Client: The site on this Mobiluncus Fic family protein mixes acidic, basic and hydrophobic side chains along a helix and nearby loops. How can an antibody Fv satisfy such different neighbors at once?

The target is: MLLIRLGGHDPSPPQVTTQVERLLEKLKAGQELSAKELIDSLRLASCAYFRKAYMVPALESGLIGMTIPDKPQS

The starting Fv is: VH: EVQLLESGGGLVQPGGSLRLSCAASGFTVSDYRMAWVRQAPGKGLEWVSRILAGIDLTHYADSVKGRFTISRDNSKNTLYLQMNSLRAEDTAVYYCAGGRYIPTPGPEPDNYGYEVHWGQGTLVTVSS VL: DIQMTQSPSSLSASVGDRVTITCRASQSVYTFLAWYQQKPGKAPKLLIYKASSLQTGVPSRFSGSGSGTEFSLTISGLQPDDFATYYCQQLYRAPYTFGQGTKVEIK

Folding the sequences together gives this model.
Amino acid sequence: MLLIRLGGHDPSPPQVTTQVERLLEKLKAGQELSAKELIDSLRLASCAYFRKAYMVPALESGLIGMTIPDKPQS
Amino acid sequence: EVQLLESGGGLVQPGGSLRLSCAASGFTVSDYRMAWVRQAPGKGLEWVSRILAGIDLTHYADSVKGRFTISRDNSKNTLYLQMNSLRAEDTAVYYCAGGRYIPTPGPEPDNYGYEVHWGQGTLVTVSS
Amino acid sequence: DIQMTQSPSSLSASVGDRVTITCRASQSVYTFLAWYQQKPGKAPKLLIYKASSLQTGVPSRFSGSGSGTEFSLTISGLQPDDFATYYCQQLYRAPYTFGQGTKVEIK
């Protein structure tokens, strides 16, 4: 299962929607959450909608990254 | 109960600097998206900047980018706007506003921030 | 940036009238739209969020509608307290721009 965490990106990125901002606010510094945990926290009904409106835009902007549990030195 | 109180406005010459403060009570500034909104005399509202809840991620209107810095001090429960290289067109009343996440019923609940709490404003006049 | 255009810029109306103010976005903002009321010398007050949801404590004569690029604020049965300037704001994409305002005056 992949986990989602904040990237180390500059705080003034382009292409920021309020949906992406809310995703970032659900992720605190040092937190890693699954897509399911974020979908539940954002109270979304659709995994496809979460990926399209939240996850993909945030990844493309460098605002979040994905990790694998038990990552060495992480 | 909730109160936002701006201070630090005044008369300043072009090229000068000011720091505005927004002291909050009944309201924890780090829990909410916070914004500065300004209004030039006789004009409409202009969004200036915001800082995200719990994260120091900021965004600025193009008209102020590179000159203004939004920040907060959680130990003082205070939001700041550092304004440098001031110009005549920066003359305005500056409002501190709090984005509050308002839960809504329905299949796609909306927890997105809206400017629910506003301060009284502080006047900045940039004039020779 | 997303431009918000309000119409009309001002209107005159009588107590009891139904008035409608429109707000158009230069690109879709979905339902991420708010309406504010502002009286002279005072801070704005949130009326409507998410295009059509009434903020707590706001009289039910205020209603909002629309999605995408076209939105309306309607006041059904205008009261003396409603003579003010009204602003829309999109909250879809930063910068979170406002409309230019609509002044509602007593006829």

Consultant: Any structure or binding outcome I describe comes from a computer model, with no assay behind it. Numbering is sequential along each chain; binder residues carry VH or VL, and the rest are the target's.

Initially, VH R33 and VH R50 form salt bridges with E21, VH L52 lies against E21, L24 and E25, and CDR-L3 makes backbone hydrogen bonds with V16 and T18. Each mutant is built on and compared with the incumbent, the best design so far.

Client: Do VH Y101D and VL R93Y together bring stronger binding than the start?

Consultant: Yes, stronger binding is predicted, and both carry forward. In CDR-H3, VH Y101 has no steady contact, whereas the aspartate forms a salt bridge with R22. In CDR-L3, a hydrogen bond to the Q15 backbone gives way to tyrosine packing along Q15, V16 and T17. VH D110 also pairs with R22, and CDR-H3 prolines reach R43 and Y49. This mutant cannot apportion the credit.

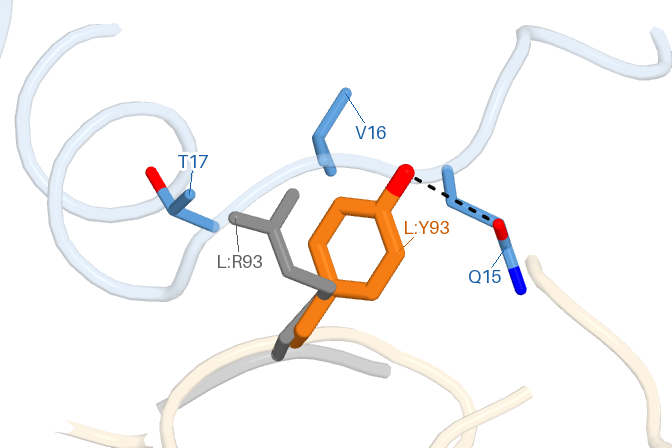
VL R93Y beside Q15, V16 and T17, with the old side chain gray, the new one orange and target residues blue. In every panel, a dashed line is a polar contact in that particular model; only those that persist from model to model count as bonds in the text.

Client: Is VH L52Y a stronger or weaker binder than the incumbent?

Consultant: Much weaker, by prediction. This CDR-H2 leucine packs against L24 and the stems of E21 and E25. With tyrosine no reliable pose emerges, so crowding by the ring is only an inference.

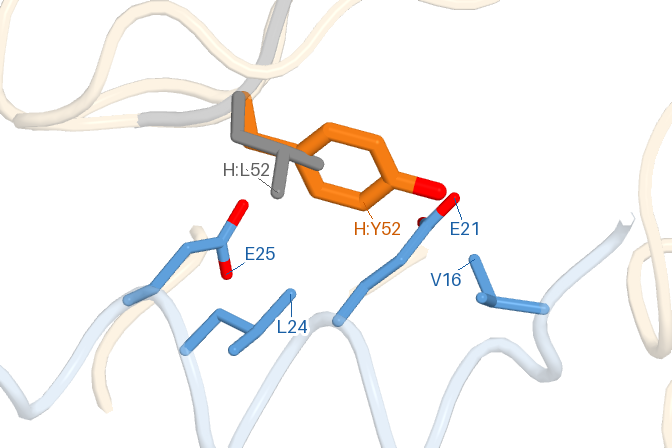
VH L52Y overlaid on the earlier pose, near V16, E21, L24 and E25.

Client: Should VH L52N go into affinity maturation?

Consultant: No, it is expected to undermine binding. Asparagine hydrogen-bonds to E25 but gives up the packing on E21 and L24. The polar bond apparently cannot repay the lost hydrophobic contact.

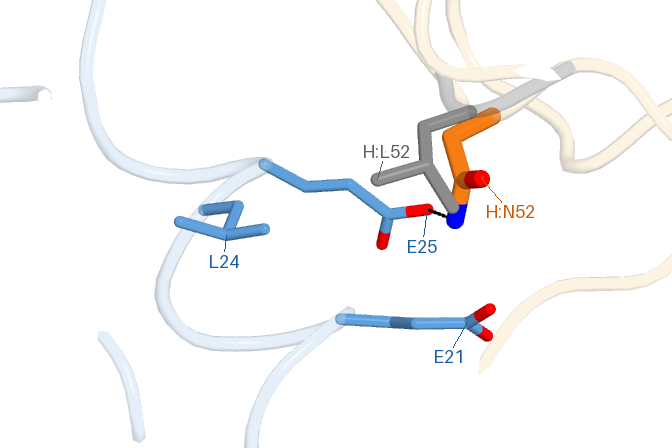
VH L52N with E21, L24 and E25.

Client: Is VL Y96K neutral for binding?

Consultant: No, it is modelled as beneficial and joins the incumbent. The CDR-L3 tyrosine's hydrogen bond to E21 becomes a salt bridge. Even with two binder arginines nearby, that carboxylate seems to prefer another positive partner to a hydroxyl.

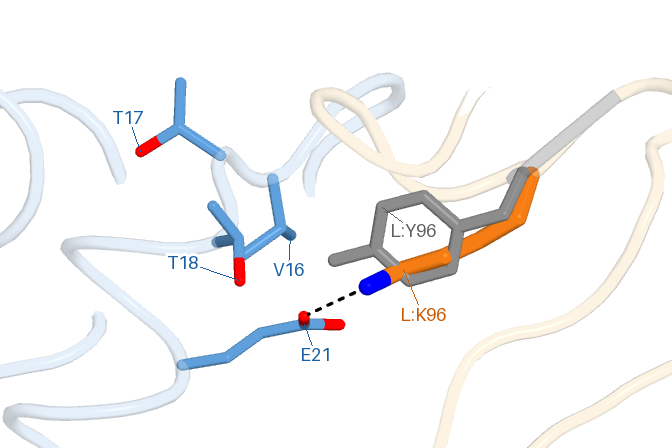
VL Y96K with V16, T17, T18 and E21.

Client: Does VH G106Q improve affinity?

Consultant: No, predicted affinity drops. The glycine in CDR-H3 has no steady contact, and glutamine merely grazes R43. The contacts don't explain the loss; perhaps the proline-rich loop needs glycine's backbone freedom.

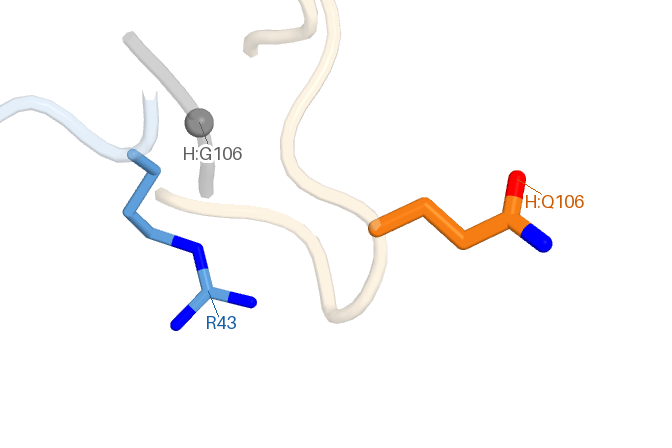
VH G106Q near R43, with the old binder overlaid on the new pose.

Client: Consider VH Y112L. Does it raise, lower or preserve binding?

Consultant: It roughly preserves computed binding. The CDR-H3 tyrosine rests against R22, while leucine finds no lasting partner, so that packing seems dispensable here. The incumbent keeps tyrosine.

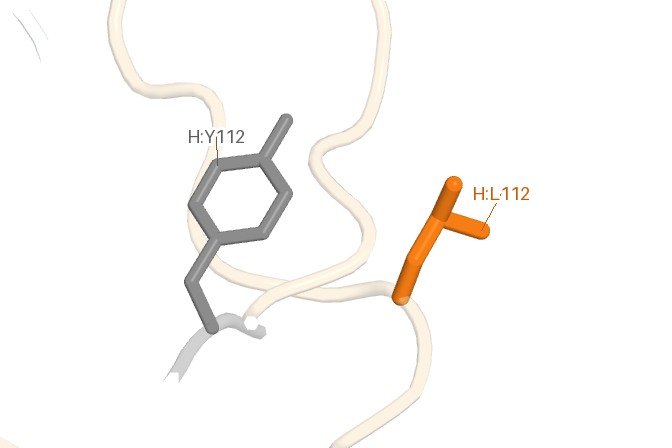
VH Y112L, old binder overlaid on the new pose, with no target residue near enough to draw.

Client: Does pairing VH L52V with VH G106R strengthen binding?

Consultant: No, predicted binding weakens sharply. Valine keeps E21 but no longer reaches L24 or E25, and neighboring VH A53 loses its backbone hydrogen bond to E25. The arginine gains a hydrogen bond to R43 through backbone, though it also brings like charges together. Either mutation, or both, could be responsible.

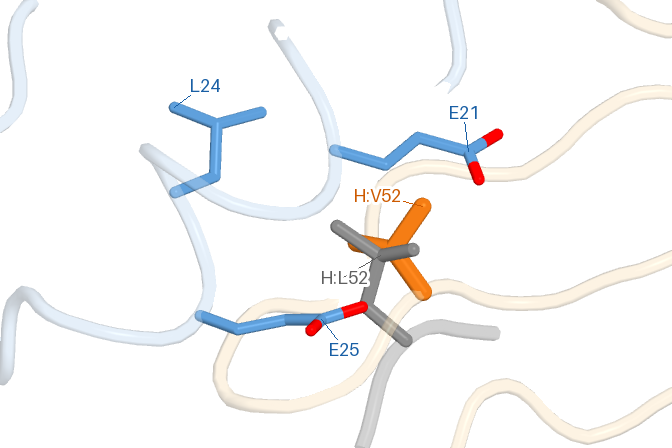
VH L52V with E21, L24 and E25.

Client: Is VH P107D stronger or weaker than the incumbent?

Consultant: Neither; it is predicted to be about on par and is not adopted. The CDR-H3 proline has no steady contact. Aspartate hydrogen-bonds to S46 and the A45 backbone and packs against A45 and Y49. The cost of stripping water from a carboxylate may cancel those gains.

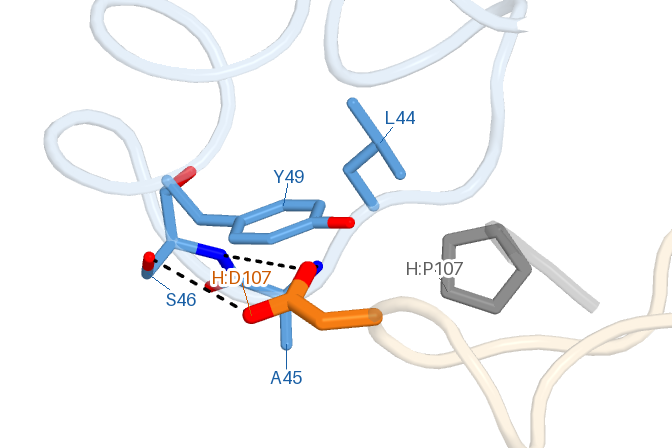
VH P107D near L44, A45, S46 and Y49, with the old binder overlaid on the new pose.

Client: Does VL F32N belong in the maturation round?

Consultant: Yes, it boosts predicted binding and enters the incumbent. The CDR-L1 phenylalanine packs against T18, which asparagine only brushes. Meanwhile VH D101 gains a hydrogen bond to T18, and VH I55 settles against K28. Removing the ring may let the other loops seat better.

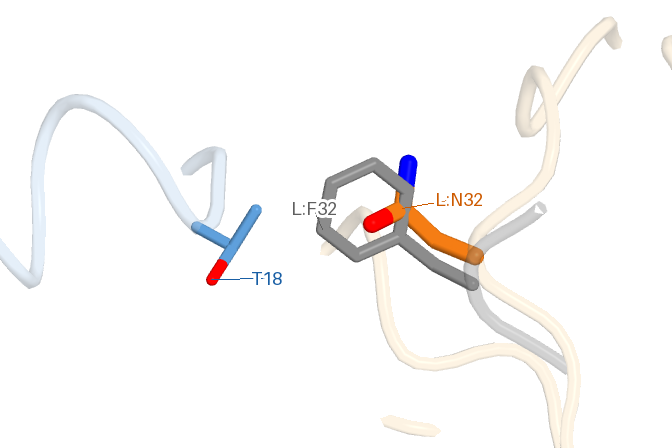
VL F32N beside T18.

Client: Is VH L57S a neutral change?

Consultant: No, it is predicted to be highly detrimental. This CDR-H2 leucine covers L24, and with serine the model finds no trustworthy pose. A small hydroxyl side chain is presumably a poor cover for that hydrophobic patch.

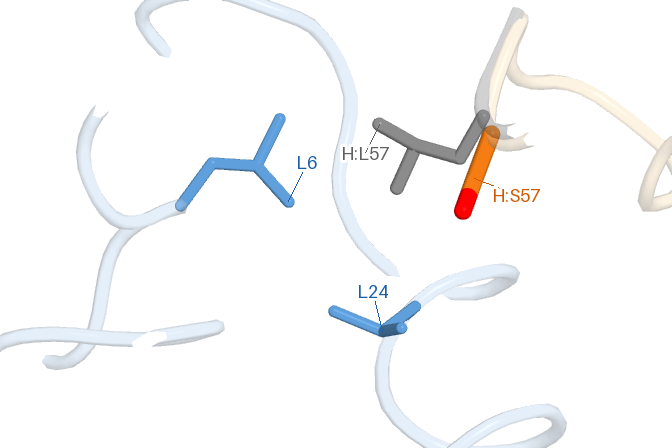
VH L57S overlaid on the earlier pose, near L6 and L24.

Client: Does affinity improve with VH L52I?

Consultant: No, modelled affinity falls steeply. Isoleucine touches E21, L24 and E25 just as leucine does, so its own contacts don't explain this. However, VH R33 loses its packing on E25 and VH I55 leaves K28. Branching closer to the backbone may unsettle the surrounding fit.

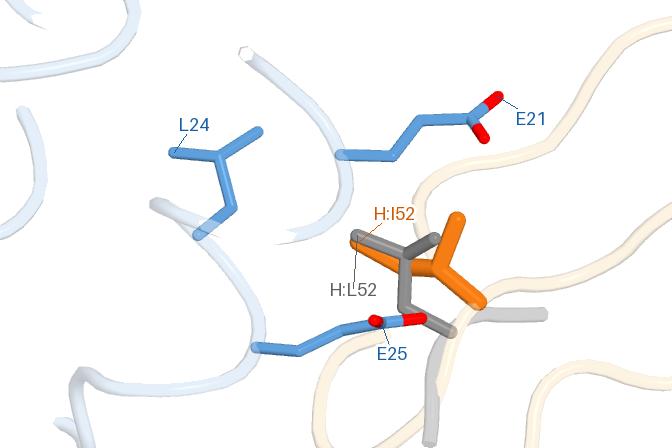
VH L52I with E21, L24 and E25.

Client: Take VH D101Q with VH D110P. Do they raise, lower or preserve binding?

Consultant: They lower it greatly in the prediction. Both aspartates form salt bridges with R22; VH D101 also hydrogen-bonds to T18, and VH D110 to Y49 and Y54. Neither replacement holds a steady contact, and the pose shifts. Leaving R22 without its acidic partners is a likely cause, though proline may also distort the loop.

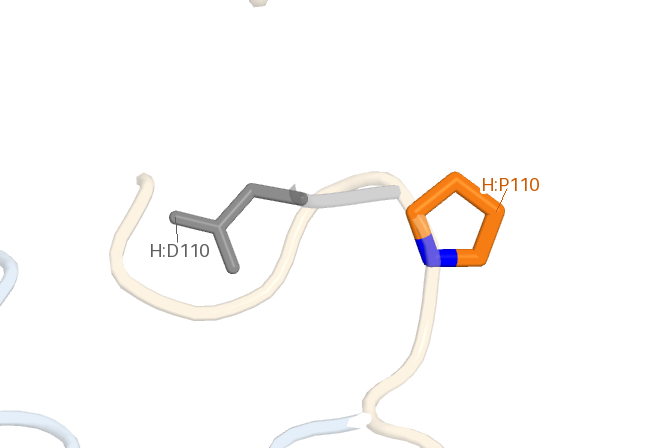
VH D110P, old binder overlaid on the new pose, with no target residue within drawing range.

Client: Does VL L91G give stronger binding than the incumbent?

Consultant: No, binding is computed to be far weaker. Leucine and glycine alike only skim T18, so direct contact offers no explanation. Elsewhere, VH D101 loses its hydrogen bond to T18 and lies near the like-charged E25. This CDR-L3 leucine may brace the loops that do the binding.

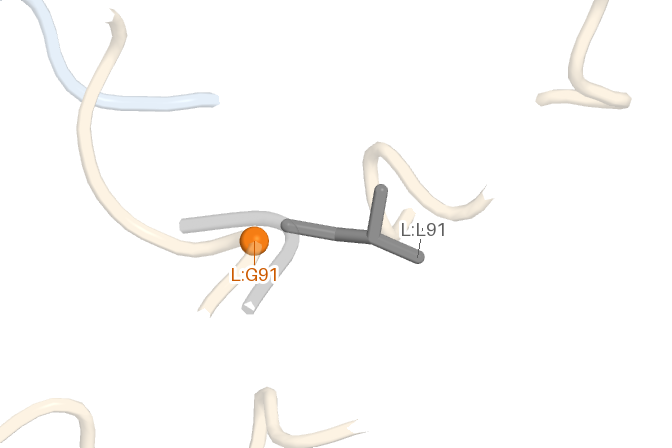
VL L91G, with no target residue close enough to show.

Client: Is the VL Y93R reversion a stronger or weaker binder?

Consultant: Far weaker, the model predicts. Tyrosine lies against Q15 and T17, and restoring arginine leaves no dependable pose. This isolates one of the first two mutations and shows that the tyrosine matters in the present background, plausibly because a flat ring suits this stretch of loop.

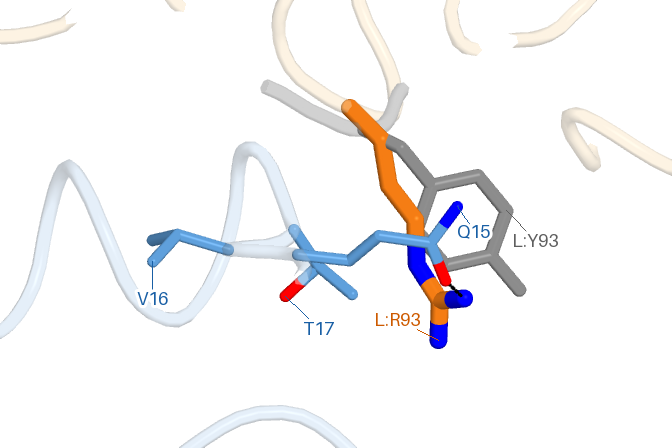
VL Y93R with Q15, V16 and T17.

Client: Should VH T58N plus VH D110I go into maturation?

Consultant: No, together they are expected to weaken binding. In CDR-H2, only a faint contact with S12 disappears. Isoleucine forfeits the R22 salt bridge and the hydrogen bonds to Y49 and Y54, merely brushing T18 and Y54. Losing the aspartate looks the likelier cause, but it is not tested alone.

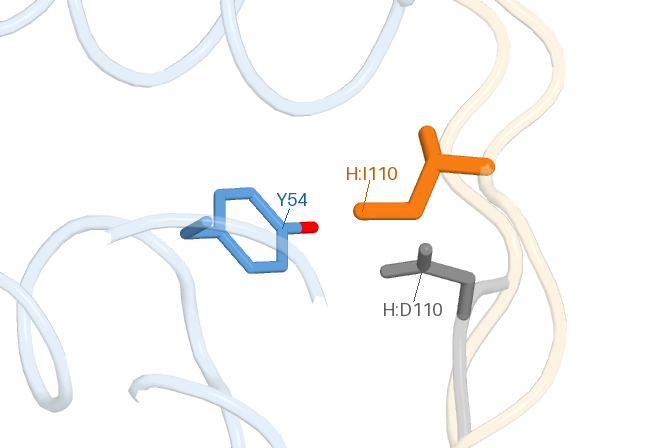
VH D110I near Y54, with the old binder overlaid on the new pose.

Client: Is VH L52F neutral as far as binding goes?

Consultant: No, the predicted harm is large. Phenylalanine still meets E21, L24 and E25, but the pose shifts: VH H59 loses its hydrogen bond to the P14 backbone, and VH D110 its packing on Y54. The ring seems to fit only by displacing the binder.

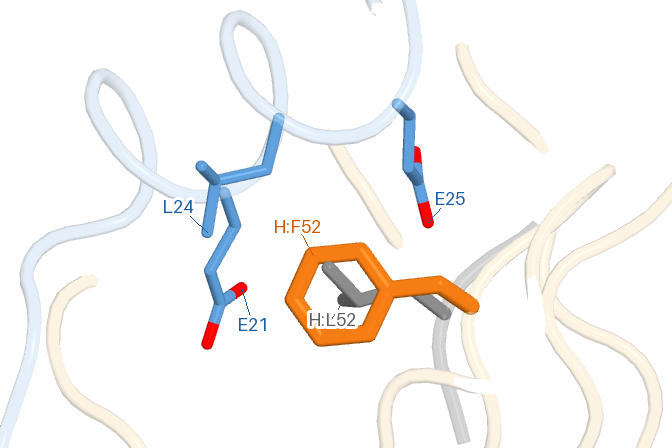
VH L52F with E21, L24 and E25.

Client: Which design is best overall?

Consultant: The one carrying VH Y101D, VL R93Y, VL Y96K and VL F32N. It has a confident modelled interface and is predicted to bind far better than the start.

Its sequence is: VH: EVQLLESGGGLVQPGGSLRLSCAASGFTVSDYRMAWVRQAPGKGLEWVSRILAGIDLTHYADSVKGRFTISRDNSKNTLYLQMNSLRAEDTAVYYCAGGRDIPTPGPEPDNYGYEVHWGQGTLVTVSS VL: DIQMTQSPSSLSASVGDRVTITCRASQSVYTNLAWYQQKPGKAPKLLIYKASSLQTGVPSRFSGSGSGTEFSLTISGLQPDDFATYYCQQLYYAPKTFGQGTKVEIK

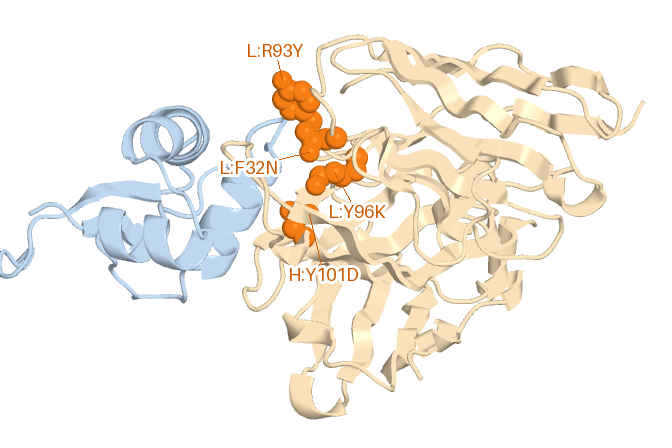
The whole final complex, with the target pale blue, the binder pale orange and side chains that differ from the start as orange spheres.

Client: What does this target want from a binder?

Consultant: The predictions favor matching each charge on the helix separately. E21 takes positive partners: VH R33, VH R50 and VL K96. Its neighbor R22 takes acidic ones, VH D101 and VH D110, which also hydrogen-bond to T18 and to Y49 and Y54, respectively.

Around L24, they favor leucine at VH 52 and VH 57. Shape seems to count alongside hydrophobicity at VH 52: the aromatic and beta-branched mutants fare very poorly, while asparagine, polar but closest to leucine in outline, loses less.

Along Q15 to T18, they favor tyrosine at VL 93, flanked by backbone hydrogen bonds from VL Y92 and VL A94, and the smaller, polar asparagine over phenylalanine at VL 32.

They argue against removing the acids around R22, or replacing VL L91 or VH G106 just because these contribute little direct contact. VH 107 and VH 112 tolerate the substitutions tried, a reminder that gaining or losing a contact need not change predicted binding.